# Reshaping a helical minibinder against restriction endonuclease subunit S

The binder covers a surface made mostly of loops on restriction endonuclease subunit S from Mycoplasmoides pneumoniae, where aromatic side chains lie among arginines and small polar residues. Whatever is said here about binding comes from a predicted interface, so structures and outcomes alike are computed rather than measured.

Target sequence: MKDICEASHGREINTKYLRENQGIYPVYSSATSNEGEMGRIKTYDFDGEYVTWTTRWSYAGSIYYRNGKFSASSNCGILKVLNKEINPKFLAYALKKEAKKFVNTTSAIPILRTQKVVEIPIDFPP

Starting binder, 71 residues in three helices: HETVPELLERFGREAARVDVTSPAEMRRLGRLAARLQRRMREELSAEEYYRLMEQASRIADRLIRRVDRAQ

Predicted starting complex, target first:
Amino acid sequence: MKDICEASHGREINTKYLRENQGIYPVYSSATSNEGEMGRIKTYDFDGEYVTWTTRWSYAGSIYYRNGKFSASSNCGILKVLNKEINPKFLAYALKKEAKKFVNTTSAIPILRTQKVVEIPIDFPP
Amino acid sequence: HETVPELLERFGREAARVDVTSPAEMRRLGRLAARLQRRMREELSAEEYYRLMEQASRIADRLIRRVDRAQ
Repeated sequence: MKDICEASHGREINTKYLRENQGIYPVYSSATSNEGEMGRIKTYDFDGEYVTWTTRWSYAGSIYYRNGKFSASSNCGILKVLNKEINPKFLAYALKKEAKKFVNTTSAIPILRTQKVVEIPIDFPP
Repeated sequence: HETVPELLERFGREAARVDVTSPAEMRRLGRLAARLQRRMREELSAEEYYRLMEQASRIADRLIRRVDRAQ
């Protein structure tokens, strides 16, 4: 996985910021309702095709395909597929089946760290 | 009858004092964290959920750094 993806993480985007900077671009976080959208703001940190995962708490390991302009909170990790032959939608589908198995539960709070997510074995078709 | 904000405060206190090398204490804290998130999801508006989840996540970040240092 680390040869084919670039991983990053979201930044702190709090509810005060959401109220003060309302706009049209989604902010994704850890919620499973509304596919993790916590609100919408005037700016975006990402533009294009990505796979996002919930990094912490009970929904850690939840996987979403994203295509468009968006931002992510600190509870949301972001994968950019670098290999043009790899379909980002397929990566999201494959990770949905595997990611929960790699969630660490020994730290009281479930967590799926970037270092672990890029190590998840995925069998890509040729 | 503990409210969700009171439960969040208790999670903060328990996380701060937990022995991160004790599996039993960490499992107990994990059950508390799961209960906190469940009640927040079930009882709060979406705005309140994210607001309180911000506070809970700061507590979790500090705890996770303690866990990492103990390894």

At the start, binder F11, Q37, M53, A56 and A60 surround target W57, while binder E47, D61 and D68 pair with target R19, R56 and R113, respectively. A script chooses swaps in the binder, and each candidate is compared with the template, the best design so far.

## A60->V

A60, on helix 3, rests against target W57. With valine here, predicted affinity decreases. V60 keeps that contact and reaches target I109, but binder F11 loses I109, so the branched side chain may be crowding a neighbor.

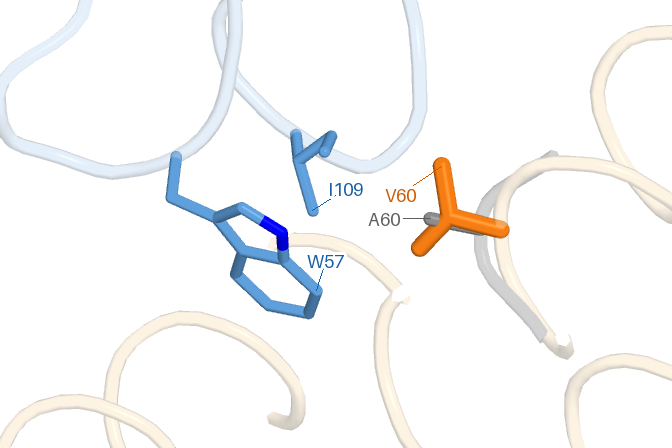
A60->V beside target W57 and I109, with the old side chain gray, the new one orange and target residues blue. In every panel, a dashed line is a polar contact in that particular model; the text follows the consensus of the predictions, so the two can differ.

## R41->V

R41, on helix 2, lies against target Y59 and hydrogen-bonds to it. The valine candidate ranks higher and becomes the template. V41 only grazes target T32 and Y59, and binder Q37 comes off target W57. The contacts do not explain the gain, though arginine may be costly to hold in place here.

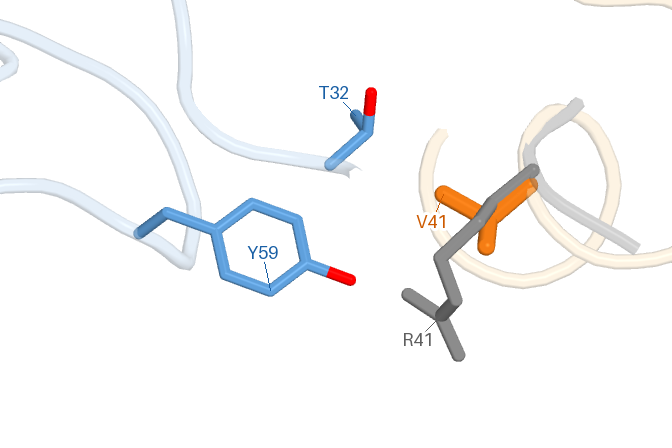
R41->V with target T32 and Y59.

## S57->W

Binder S57, on helix 3, hydrogen-bonds to target W57 and N75. Tryptophan in its place lowers predicted affinity. The new ring touches target S30, W57 and N75 but makes no hydrogen bonds to them, suggesting that packing cannot replace the polar interactions.

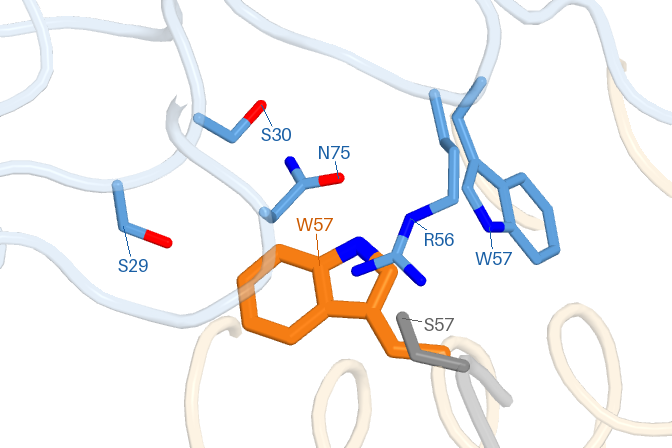
Binder S57->W among target S29, S30, R56, W57 and N75.

## Y49->N

Y49, on helix 3, leans on target T32. Shortened to asparagine, it gives a candidate that ranks lower. N49 leaves T32 and only brushes target M38, so the reach of the ring probably matters.

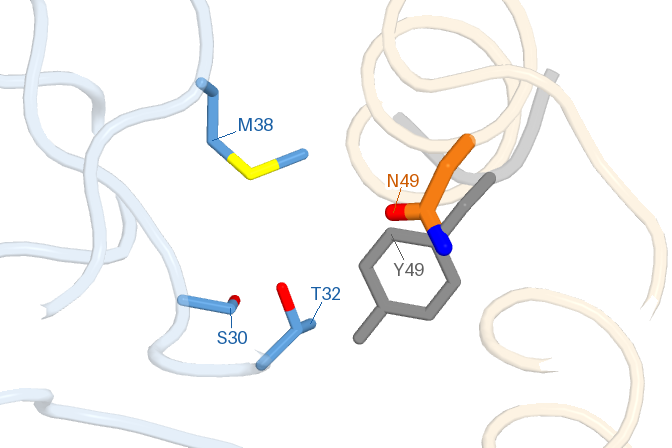
Y49->N with target S30, T32 and M38.

## Q37->T

Q37, on helix 2, touches target S58 and Y59 and hydrogen-bonds to the side chain and backbone of S58. Threonine leaves predicted affinity about level, and the template stays. T37 still touches S58 without those bonds, which suggests they contribute little net benefit in this template.

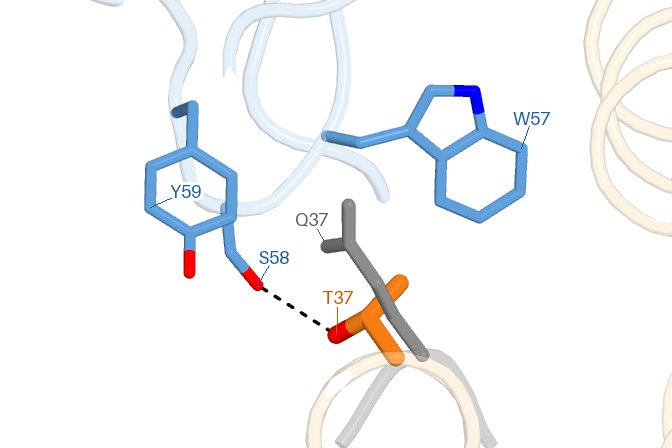
Q37->T with target W57, S58 and Y59.

## M53->Q

M53, on helix 3, lies against target W57. When it becomes glutamine, predicted affinity decreases. Q53 still meets the ring, but binder Q37 loses its hold on target S58. Since Q37->T gives up the S58 hydrogen bonds without a clear penalty, the likelier cause is that an amide suits the indole less well than methionine does.

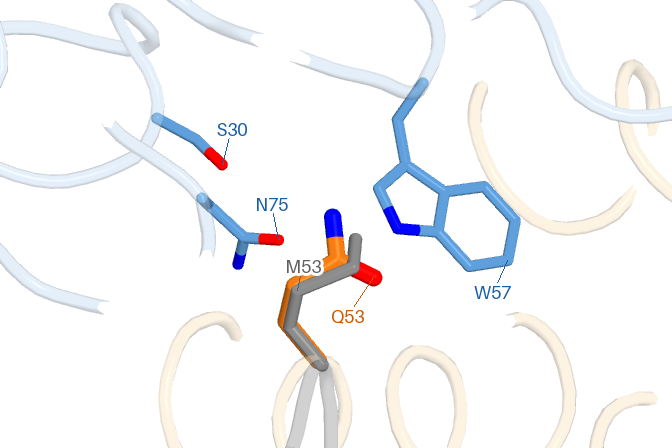
M53->Q with target S30, W57 and N75.

## L29->P

Proline replaces L29, a helix 2 residue in contact with target A108. The candidate ranks lower. P29 scarcely reaches A108, and binder F11 loses target I109. Proline lacks a backbone NH, so it may also disturb the helix.

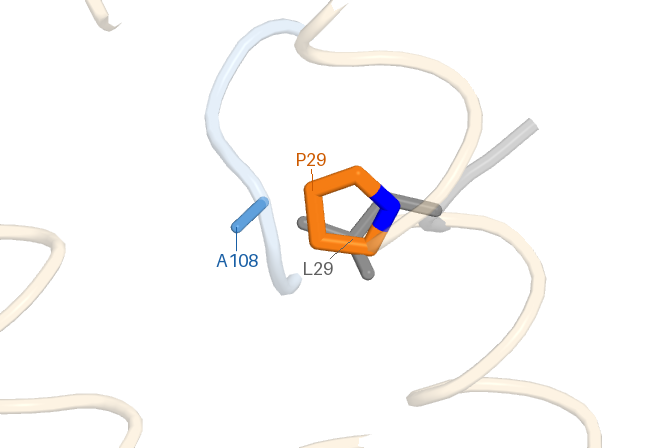
L29->P beside target A108.

## F11->V and Y50->F

F11, on helix 1, touches target W57 and I109. Y50, on helix 3, touches target S29 and M38 and hydrogen-bonds to the backbone of target S30. Swapping them for valine and phenylalanine decreases predicted affinity. V11 has no lasting target contact, while F50 sits among target S29, T32, E37 and M38 without the hydrogen bond. Either loss could be responsible.

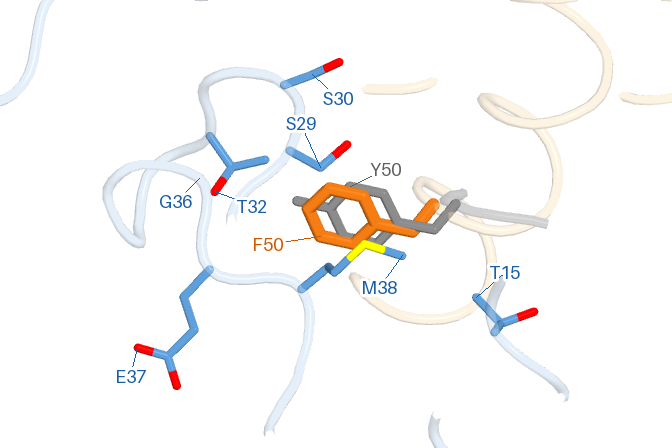
Y50->F with target S29, S30, T32, E37, M38 and neighbors.

## A60->Y

Tyrosine now replaces A60, whose methyl group meets target W57. This candidate ranks below the template. Y60 contacts target R56 and I109 instead, and binder S57 loses its hydrogen bond to target W57. Taken with the valine result, this suggests that larger residues here upset neighboring contacts.

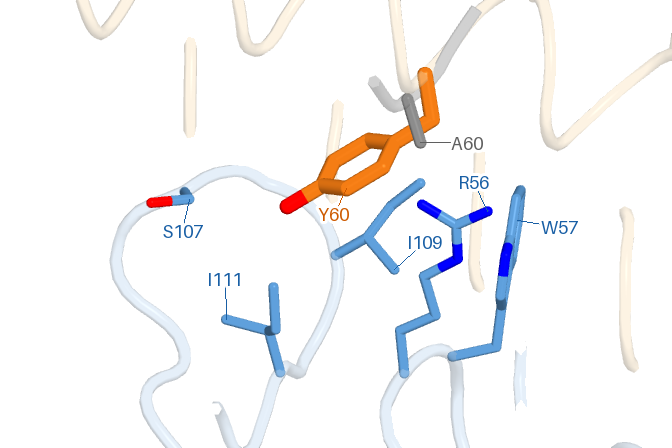
A60->Y with target R56, W57, S107, I109 and I111.

## L29->F and D68->S

L29 touches target A108, and D68, near the end of helix 3, forms a salt bridge with target R113. With phenylalanine and serine in their places, predicted affinity falls. F29 keeps the A108 contact, whereas S68 makes no stable one. The lost charge pair is a plausible cause, but the swaps cannot be separated.

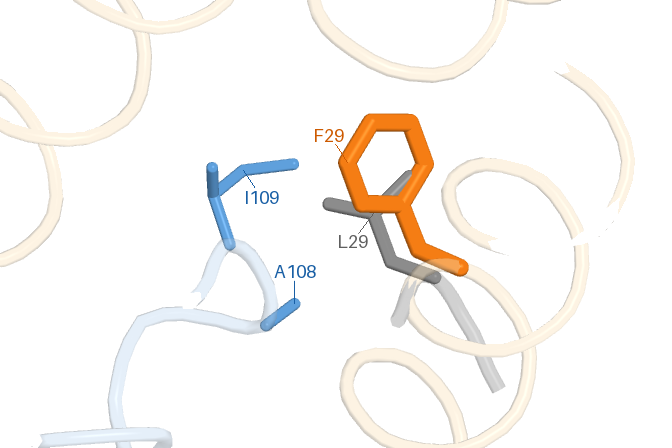
L29->F with target A108 and I109.

## Y50->P

Y50 lies against target S29 and M38 and bonds to the backbone of target S30. The proline version ranks lower. P50 makes only glancing contact with target T15 and M38. Losing the ring and its hydroxyl probably hurts, and helix strain may add to the cost.

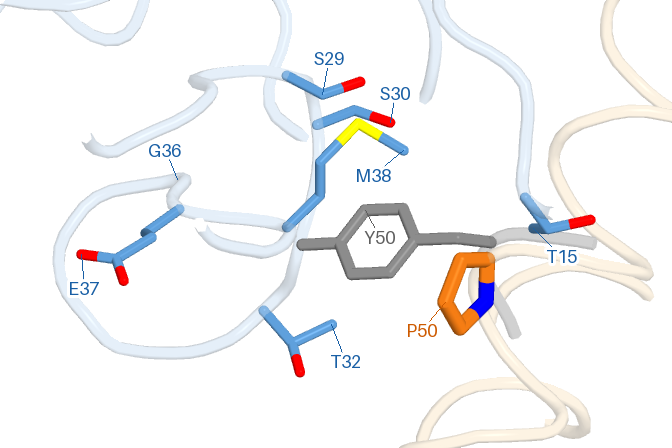
Y50->P with target T15, S29, S30, M38 and neighbors.

## A33->W

A33, on helix 2, is just within reach of target W57, A108 and I109. Tryptophan here brings a large decrease in predicted affinity. W33 presses on target W57 and I109 and hydrogen-bonds to target S58. However, binder F11 loses its packing on target W57, binder S57 its hydrogen bond to that residue, and binder Y49 its contact with target T32. The bulky ring seems to wedge into an already occupied space.

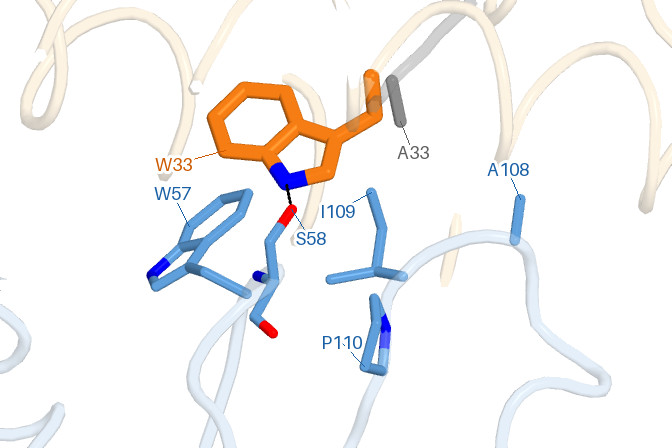
A33->W with target W57, S58, A108, I109 and P110.

## S57->N

Asparagine replaces binder S57, the hydrogen-bond partner of target W57 and N75. Predicted affinity increases, and the swap joins R41->V in the template. N57 keeps those bonds and also touches target R56, while binder Q37 returns to target W57. Unlike tryptophan, the amide appears to add reach while preserving the polar interactions.

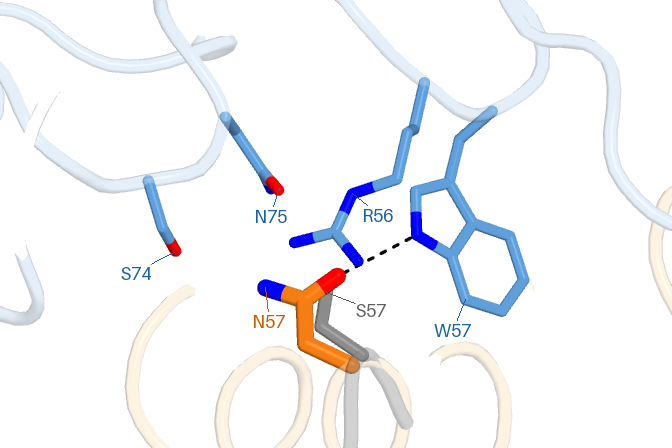
Binder S57->N with target R56, W57, S74 and N75.

## Q37->V and D68->Q

Q37 now contacts target W57, S58 and Y59, with hydrogen bonds to S58, and D68 pairs with target R113. Changed to valine and glutamine, they give a candidate that ranks far lower. V37 retains only W57, and Q68 has no persistent target contact. Both candidates that alter D68 fare worse, which hints that its charge helps in these templates, but neither isolates it, and valine lacks the hydroxyl of the tolerated T37.

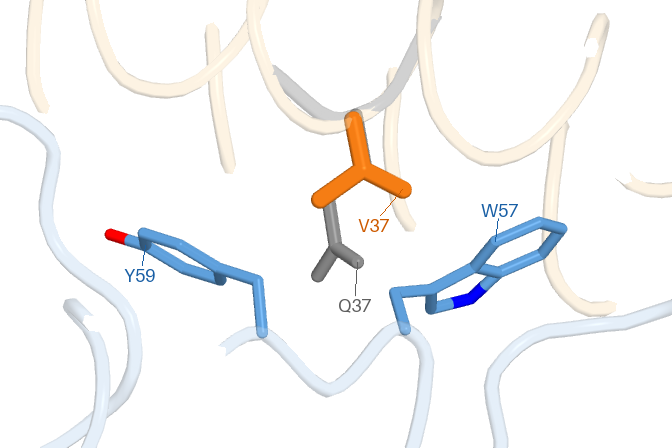
Q37->V with target W57 and Y59, the old binder laid onto the new pose.

## L44->Y and I64->E

L44, in a binder loop, makes no regular contact with the target, and I64, on helix 3, only skims target I111 and R113. With tyrosine and glutamate there, the candidate ranks higher, and both swaps enter the template. Y44 also stays off the target, while E64 lies against target R56 and forms a salt bridge with it. Binder E54 and Y50 gain contacts as Q37, V41 and N57 lose some packing. The new charge pair is the likelier explanation, although it is never tested alone.

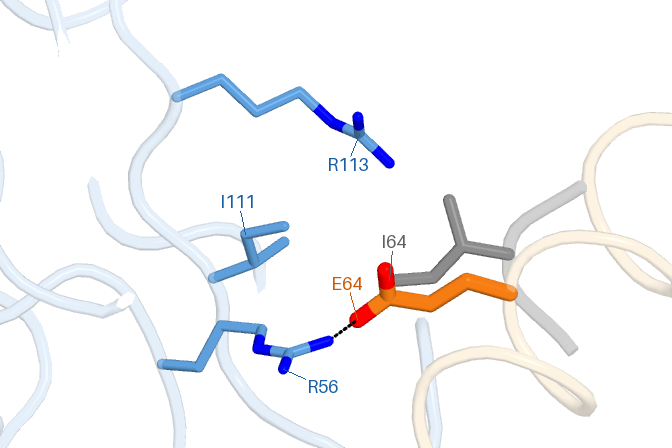
I64->E with target R56, I111 and R113.

## E9->R

E9, on helix 1, has no consistent target contact. Reversing its charge with arginine leaves the ranking essentially unchanged, and the swap is not kept. R9 does not engage the target either, which probably explains the indifference.

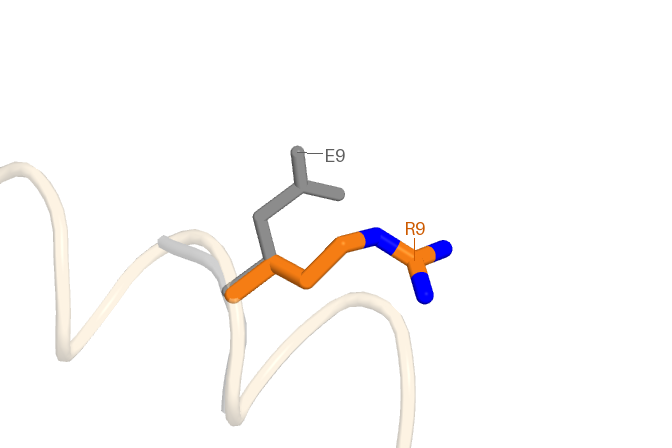
E9->R, with no target residue close enough to be drawn.

## The final design and what this target wants

The best design carries R41->V, L44->Y, S57->N and I64->E. It ranks far higher than the start, and its interface is predicted with confidence.

Final sequence: HETVPELLERFGREAARVDVTSPAEMRRLGRLAARLQRRMVEEYSAEEYYRLMEQANRIADRLERRVDRAQ

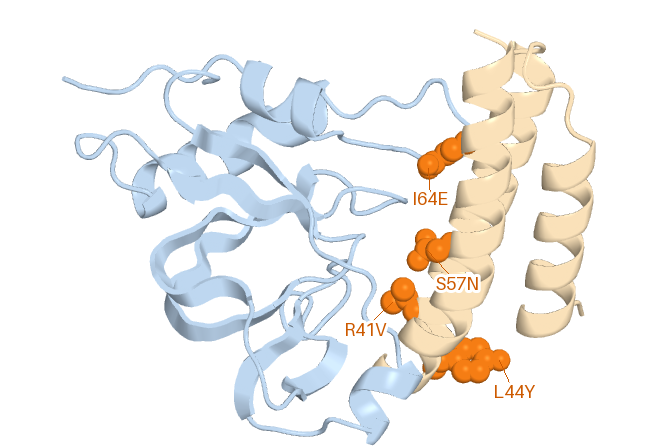
The whole final complex, with the target pale blue, the binder pale orange and side chains that differ from the start as orange spheres.

The predictions favor a close, mostly nonpolar fit around target W57, supplied by binder F11, A33, M53 and A56, with Q37 alongside, where threonine is also tolerated. On the flanks, they favor binder L29 against target A108, Y49 against target T32, and Y50 against target S29, S30 and M38.

Among the polar contacts, they favor a compact hydrogen-bonding residue at binder position 57, where asparagine ends up bonding to target R56 and W57. The best design also directs acidic D61 and E64 at target R56 and bonds E54 to target T15. The salt bridge from binder D68 is no longer among its steady contacts, so its importance remains uncertain.

Valine is preferred to arginine at binder position 41. The predictions argue against added bulk at binder positions 33 and 60, tryptophan at 57, amides at 49 and 53, and proline at 29 and 50. On this surface, a larger side chain can gain contacts of its own and still rank lower, apparently by displacing those already there.